Target, an EexN family lipoprotein from Gammaproteobacteria: MKKLLLTLPFAALLTACGPASVEDLMEDPEKLGKILEDCSMKMAQGKDTNTEECQNAYEAQKRMAGNMMEGMMKQMGL

Starting binder, a nanobody (VHH): QLQLVESGGGLVQAGGSLRLSCTASGSTDGMGWFRQGPGKEREFVAVILWPGGLTYYVDSVKGRFTISRDNAKNTLYLQMNSLKSEDTAVYYCAAGRRLSGDISYYWGKGTRVTVSS

Here is the predicted structure of the unmutated complex.
Amino acid sequence: MKKLLLTLPFAALLTACGPASVEDLMEDPEKLGKILEDCSMKMAQGKDTNTEECQNAYEAQKRMAGNMMEGMMKQMGL
Amino acid sequence: QLQLVESGGGLVQAGGSLRLSCTASGSTDGMGWFRQGPGKEREFVAVILWPGGLTYYVDSVKGRFTISRDNAKNTLYLQMNSLKSEDTAVYYCAAGRRLSGDISYYWGKGTRVTVSS
């Protein structure tokens, strides 16, 4: 095997994707909804939800809620 | 155009209960209730948001009011228990709808709640 071929598998060892970021989830409400549902199911089953994926989803949800409330208040005159 | 139609307002004795409803003509990403009492500025009451159904309440109604939604009917509810004279107001349904990069906001004409002593 040539040394150049061995270097290509090393590049494949880089995880291309971690959990979706808070910002990514805020821009993709459908994906956020799925993850929140999965995390809710894990919690009901007694599984660990202190994962990066679930925590990012909770933070995205919190920020989107704040943005929505602030916008509604502004449109309602205050 | 998203339309919001409130109902369920009326006259009720202090300590009583009312259930407000708001039907949306289409999908929403968040819905909530605001109110304006006589001679007062409009204030936030409660909101429920999608995805996840996260809720927030103004402190003065926590433990007494419950916001919920029936997704099948596009209908928002506000269950108001242990009503006080201070809860007398016109209650407005509001909704946010997410469009590509922006949120459009809508509100209804309101429903009047009068709490008598």
């Amino acid at each position: 095997m040539k040394k150049l071929l061995l270097t290509l598998p090393f590049a494949a060892l880089l995880t291309a994707c971690g959990p979706a970021s808070v910002e990514d989830l805020m821009e993709d409400p459908e994906k956020l909804g799925k993850i929140l549902e999965d995390c809710s199911m894990k919690m009901a089953q007694g599984k660990d939800t202190n994962t990066e994926e679930c925590q990012n989803a909770y933070e995205a949800q919190k920020r989107m809620a704040g943005n929505m409330m602030e916008g509604m208040m502004k449109q309602m005159g205050l | 155009q998203l339309q919001l139609v409130e109902s369920g307002g009326g006259l009720v004795q202090a300590g009583g209960s009312l259930r407000l409803s708001c039907t949306a003509s289409g999908s929403t990403d968040g819905m909530g209730w605001f109110r304006q009492g006589p001679g007062k500025e409009r204030e936030f009451v409660a909101v429920i948001l999608w995805p996840g159904g996260l809720t927030y309440y103004v402190d003065s109604v926590k433990g007494r009011f419950t916001i919920s939604r029936d997704n099948a009917k596009n209908t928002l509810y506000l269950q108001m228990n242990s009503l006080k004279s201070e809860d007398t107001a016109v209650y407005y349904c509001a909704a946010g709808r997410r469009l590509s990069g922006d949120i459009s906001y809508y509100w209804g004409k309101g429903t009047r709640v009068t709490v008598s002593s």

The site is mostly helical and rich in methionine. It spans target residues Gln61 to Leu78, including Met68, Met69, Met72, Met73 and Met76, with a neighboring patch from Pro29 to Leu36. Numbering is sequential along each chain and follows no antibody scheme.

All structures and outcomes here are computed, and none is measured. Mutations are always in the binder, and each candidate is built on and compared with the template, the best design so far.

## Pro51Tyr + Tyr56Phe

Binder Pro51 rests against target Pro29, Leu32 and Gly33, with a backbone hydrogen bond to Gln61, while Tyr56 lies on target Ala65 and Met69. Introduce Pro51Tyr + Tyr56Phe and what you get is a predicted decline in binding. No reliable complex emerges. Tyrosine may be too large for the proline's place, though either mutation could be responsible.

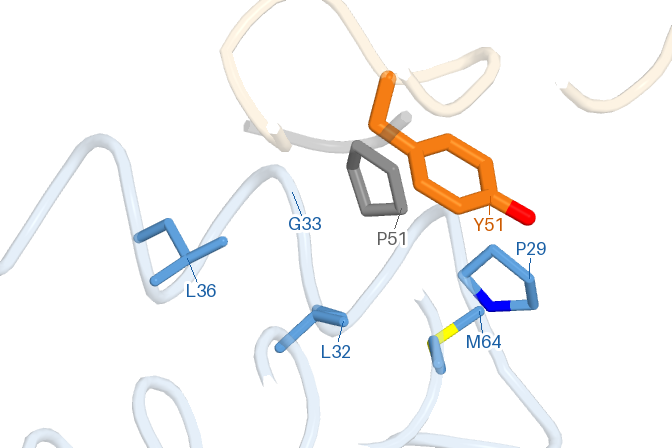
Pro51Tyr, with the old side chain in gray, the new one in orange, and target Pro29, Leu32, Gly33, Leu36 and Met64 in blue. The close-ups each come from a single predicted structure, whose polar contacts are dashed; the discussion ignores those that don't recur across predictions.

## Gly96Ile

Binder Gly96 only grazes target Met68 and Met72. Modeling suggests that, upon Gly96Ile, the binder loses much of its affinity for the target. Its position becomes uncertain, possibly because a branched side chain takes up room the methionines need.

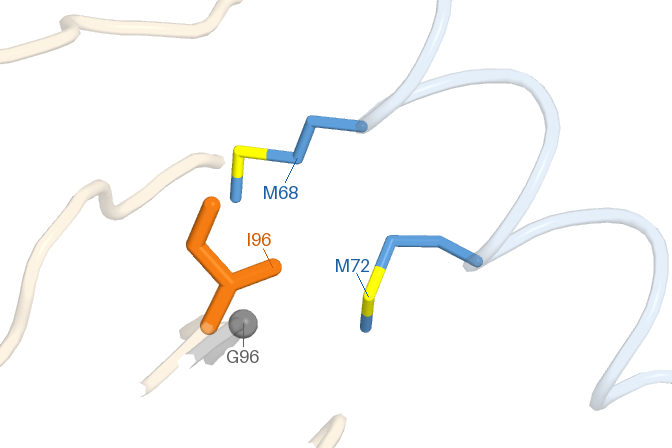
Gly96Ile beside target Met68 and Met72.

## Gly96Ala

The same glycine, at the edge of target Met68 and Met72, receives just a methyl group. With Gly96Ala, the binder is expected to bind less avidly. The new contacts are uncertain, but the penalty is milder than with isoleucine, as would fit a cramped space.

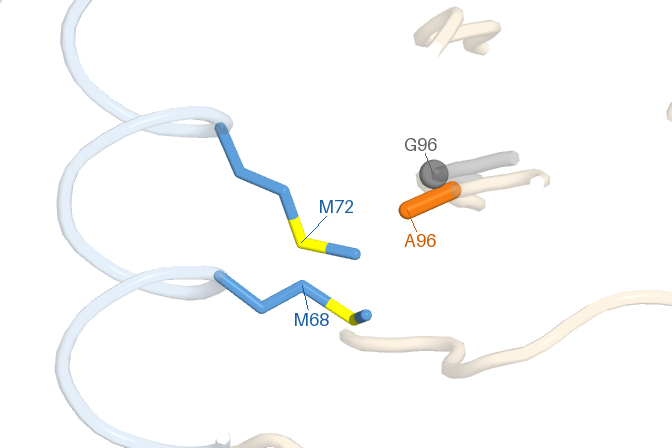
Gly96Ala beside target Met68 and Met72.

## Val47Ile + Leu49Lys

Binder Val47 touches target Met69 and Met72, and Leu49 meets target Ala65 and Met68. Compared with the template, the binder carrying Val47Ile + Leu49Lys shows a large loss of predicted affinity. It cannot be placed with confidence. Burying lysine's charge on a nonpolar surface is a plausible cause, and the bulkier isoleucine may contribute.

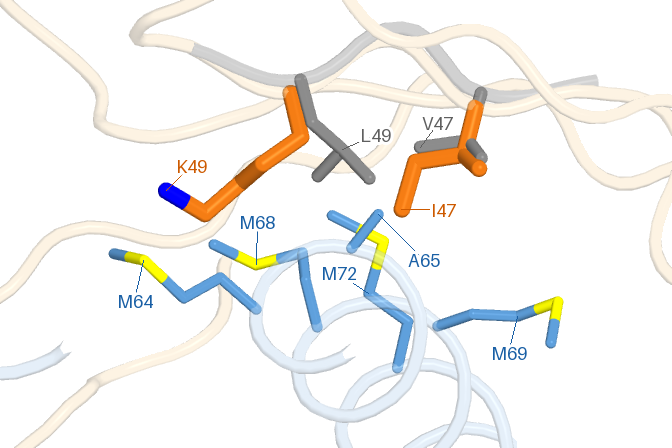
Val47Ile + Leu49Lys with target Met64, Ala65, Met68, Met69 and Met72.

## Gly96Ala + Tyr105Phe

Binder Gly96 borders target Met68 and Met72, while Tyr105 covers target Gly71, Met72 and Gln75. Introduce Gly96Ala + Tyr105Phe and the result is a steep decline in modeled binding, with no dependable structure. Alanine alone costs less, which suggests that the tyrosine hydroxyl matters, at least in this combination.

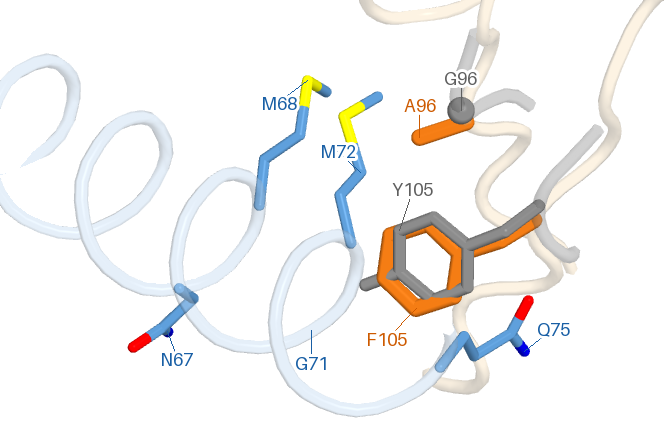
Gly96Ala + Tyr105Phe with target Asn67, Met68, Gly71, Met72 and Gln75.

## Asp29Leu + Gly96Ser

Binder Asp29 brushes target Met68, and Gly96 sits just within reach of target Met68 and Met72. Modeling suggests that, upon Asp29Leu + Gly96Ser, affinity falls sharply. The interface is unresolved. Serine may crowd position 96, but its effect cannot be separated from that of replacing a charged aspartate with leucine.

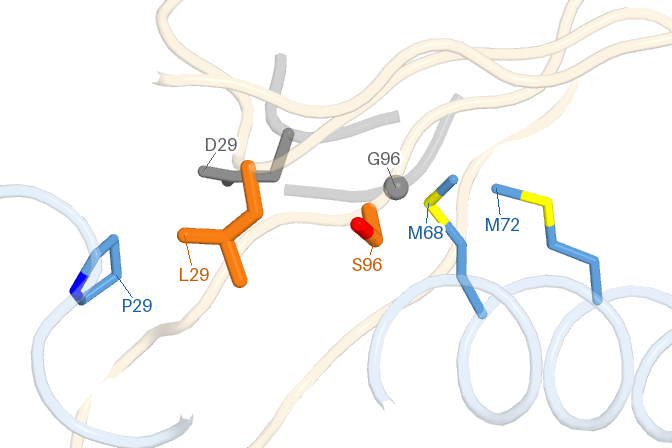
Asp29Leu + Gly96Ser with target Pro29, Met68 and Met72.

## Tyr56Phe + Ala94Gly

Binder Tyr56 leans on target Ala65 and Met69, and Ala94 has only marginal contact with target Met72. With Tyr56Phe + Ala94Gly, the binder is predicted to bind more avidly, and this candidate becomes the template.

Phe56 keeps Met69 but leaves Ala65, and Gly94 still grazes Met72. Elsewhere, binder Arg98 gains contact with target Met64 and Met68. Removing a hydroxyl and a methyl may let the nonpolar surfaces settle together, although neither mutation is tested alone. Phe56's presence here also makes Pro51Tyr the likelier cause of the first candidate's decline.

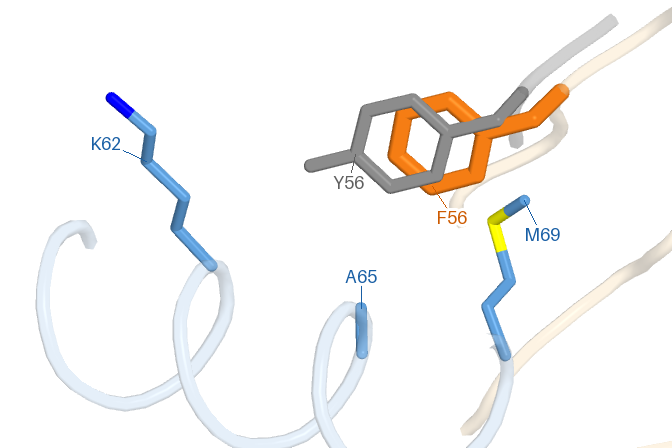
Tyr56Phe beside target Lys62, Ala65 and Met69.

## Gly30Leu + Tyr105Lys

Binder Gly30 lightly touches target Met68 and Met72, and the Tyr105 ring lies across target Gly71, Met72 and Gln75. Relative to the template, the binder carrying Gly30Leu + Tyr105Lys shows a severe loss of computed affinity. No trustworthy arrangement is found. Leucine may crowd the methionines, and a flexible, charged lysine probably replaces the ring poorly.

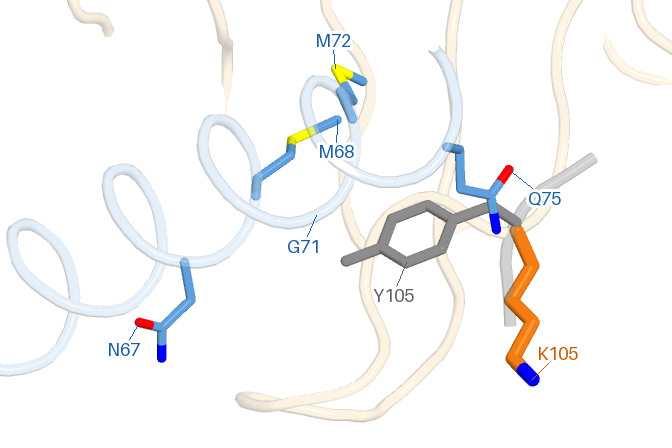
Tyr105Lys with target Asn67, Met68, Gly71, Met72 and Gln75.

## Leu49Ile

Binder Leu49 sits against target Ala65 and Met68. Introduce Leu49Ile and what you get is an improvement in predicted binding, so the mutation joins the template. Ile49 touches the same residues, which leaves the gain unexplained by contacts alone. Branching nearer the backbone may simply fit the helix better.

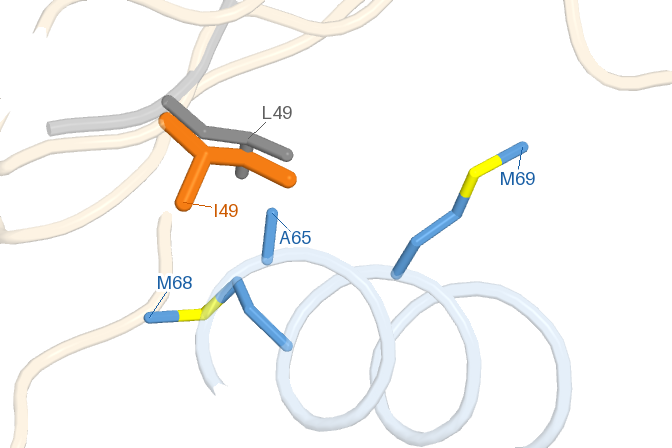
Leu49Ile beside target Ala65, Met68 and Met69.

## Pro51Leu + Arg98Pro

Binder Pro51 now contacts target Leu32, Gly33 and Leu36 and keeps its backbone bond to Gln61. Binder Arg98 lies along target Met64 and Met68, hydrogen bonding to the Met64 backbone. Modeling suggests that, upon Pro51Leu + Arg98Pro, the binder loses a great deal of affinity. The new contacts are unknown, but proline cannot reproduce arginine's reach or donate its hydrogen bonds, and both mutations could reshape their loops.

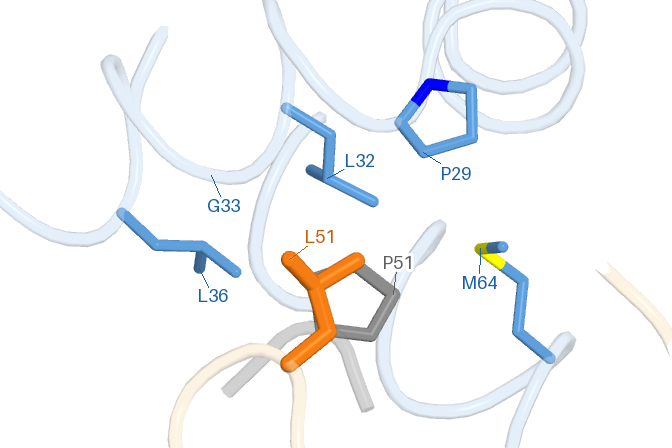
Pro51Leu with target Pro29, Leu32, Gly33, Leu36 and Met64.

## Gly96Glu + Tyr105Phe

Binder Gly96 skims target Met68 and Met72, and Tyr105 rests on target Gly71, Met72 and Gln75. With Gly96Glu + Tyr105Phe, the binder is expected to bind far less avidly, and no convincing complex forms in the model. Glutamate probably forces bulk and charge into a tight nonpolar space, and the missing hydroxyl may add to the cost.

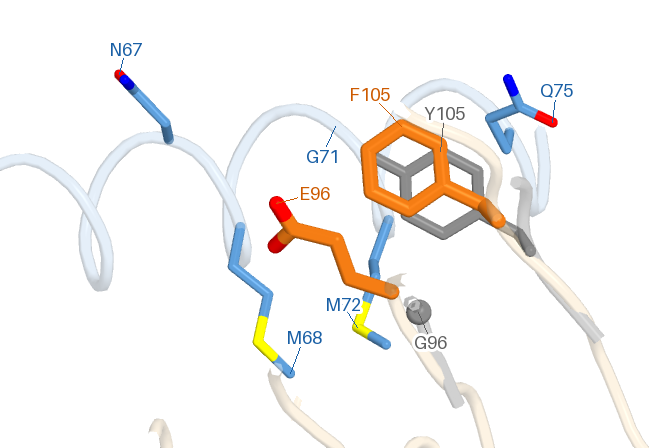
Gly96Glu + Tyr105Phe with target Asn67, Met68, Gly71, Met72 and Gln75.

## Gly53His

Binder Gly53 makes glancing contact with target Gln61. In comparison to the template, the binder carrying Gly53His shows a loss of predicted affinity. His53 touches Gln61 just as faintly, so the contacts offer no explanation. The loop may need a backbone shape that glycine adopts more easily.

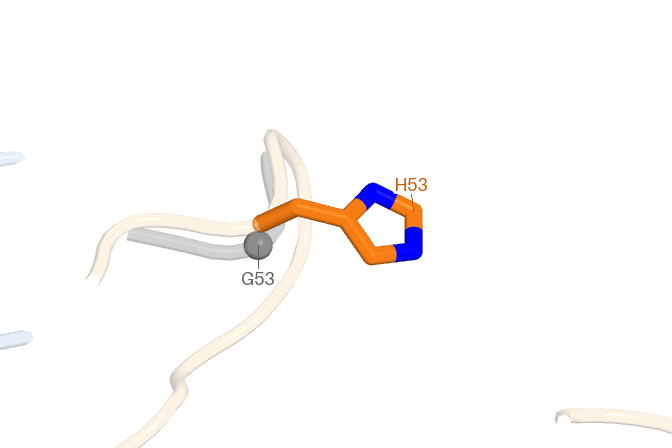
Gly53His, with no target residue near enough to be drawn.

## Ser100Gly + Ile103Thr

Binder Ser100 has no consistent contact with the target, while Ile103 touches target Met68. Introduce Ser100Gly + Ile103Thr and you get essentially no shift in computed binding, so the template stays as it is. Gly100 remains unengaged and Thr103 still meets Met68, suggesting that a smaller branched side chain can serve here.

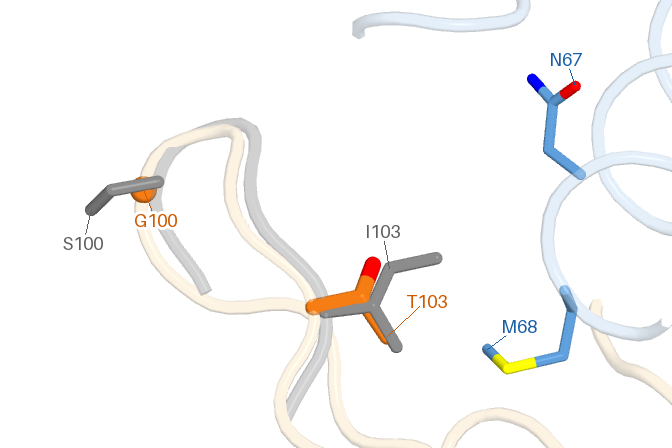
Ser100Gly + Ile103Thr with target Asn67 and Met68.

## Ile49Phe + Ser100Gly

Binder Ile49 contacts target Ala65 and Met68, and Ser100 has no lasting partner on the target. Modeling suggests that, upon Ile49Phe + Ser100Gly, the binder gains affinity, and both mutations are carried forward.

Phe49 keeps Ala65 and Met68 and extends to target Met69 and Met72, while Gly100 finds no steady partner. Relative to the template, binder Tyr92 picks up target Met76, and Phe56 gives up a contact with target Ala65 that comes and goes across the series. Aromatic rings pair well with methionine's polarizable sulfur, so Phe49 is a plausible source of the gain, though no candidate isolates it.

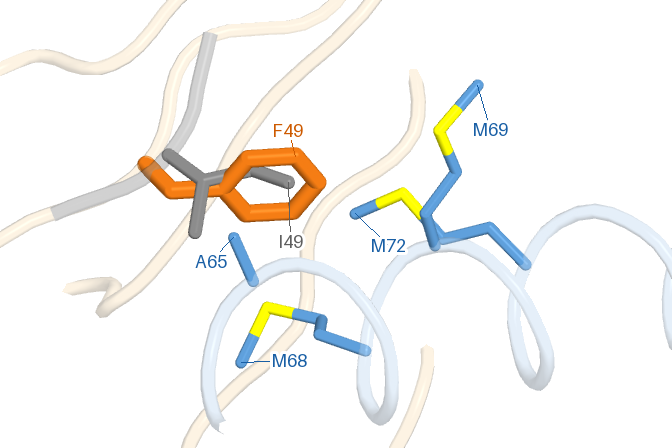
Ile49Phe with target Ala65, Met68, Met69 and Met72.

## Gly52His

Binder Gly52 lies at the fringe of target Leu36 and Gln61. With Gly52His, the binder is predicted to bind much less avidly. His52 presses against both residues, but binder Phe44, Val47 and Pro51 lose target Met73, Met69 and Leu32, respectively. The ring may act as a wedge, making local contact at the expense of the wider fit.

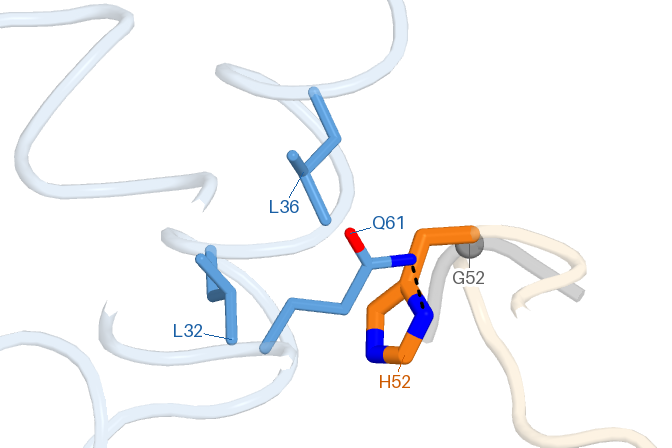
Gly52His beside target Leu32, Leu36 and Gln61.

## Tyr105Ser

Binder Tyr105 spans target Gly71, Met72 and Gln75. Compared with the template, the binder carrying Tyr105Ser shows a loss of modeled affinity.

Ser105 still touches Met72 and Gln75 and hydrogen bonds to the latter. Binder Ile103 also gains Gly71 and a backbone bond to Gln75. However, binder Phe34 loses target Met72 and Met76, and Phe44 loses target Met73. The added polar bonds apparently do not repay the lost methionine packing.

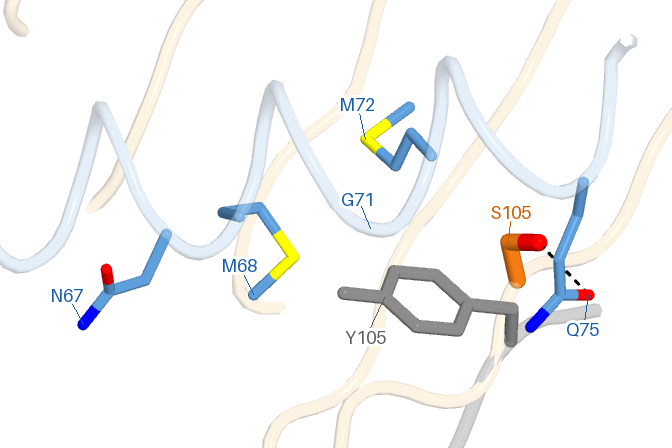
Tyr105Ser with target Asn67, Met68, Gly71, Met72 and Gln75.

## The resulting design

The best design overall is the Ile49Phe + Ser100Gly candidate. It differs from the start by Leu49Phe + Tyr56Phe + Ala94Gly + Ser100Gly and is predicted to bind far better, through a confidently modeled interface.

Its sequence: QLQLVESGGGLVQAGGSLRLSCTASGSTDGMGWFRQGPGKEREFVAVIFWPGGLTFYVDSVKGRFTISRDNAKNTLYLQMNSLKSEDTAVYYCGAGRRLGGDISYYWGKGTRVTVSS

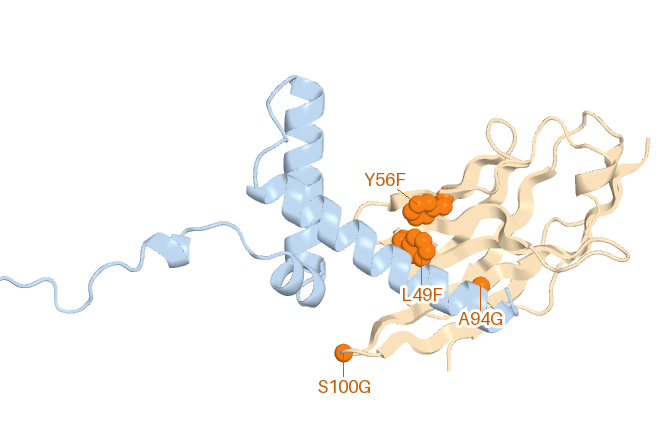
The whole final complex, with the target in pale blue, the binder in pale orange, and side chains that differ from the start as orange spheres.

## What this target wants from a binder

The predictions favor a broad, largely aromatic face over the target's methionines. Binder Phe34, Phe44, Val47, Phe49, Phe56, Tyr92, Tyr105 and Trp107 together cover target Met68, Met69, Met72, Met73 and Met76. Position 49 suits a hydrophobic side chain, with phenylalanine reaching furthest. Tyrosine is preferred at 105, while 103 appears to accept threonine as well as isoleucine.

Around that face, the favored design keeps Pro51 against target Leu32, Gly33 and Leu36, with its backbone bonded to Gln61, which binder Leu54 also touches. Long arginine side chains add packing, Arg98 against target Met64 and Met68 and Arg42 against target Met76.

The predictions also favor keeping glycine at binder positions 52, 53 and 96, since faint contact need not mean spare room. On the weaker evidence of paired mutations, they argue against bulk at 30, lysine at 49 or 105, and replacing Pro51 or Arg98. New contacts or hydrogen bonds seem a poor trade when they pull the binder's nonpolar face off the methionines.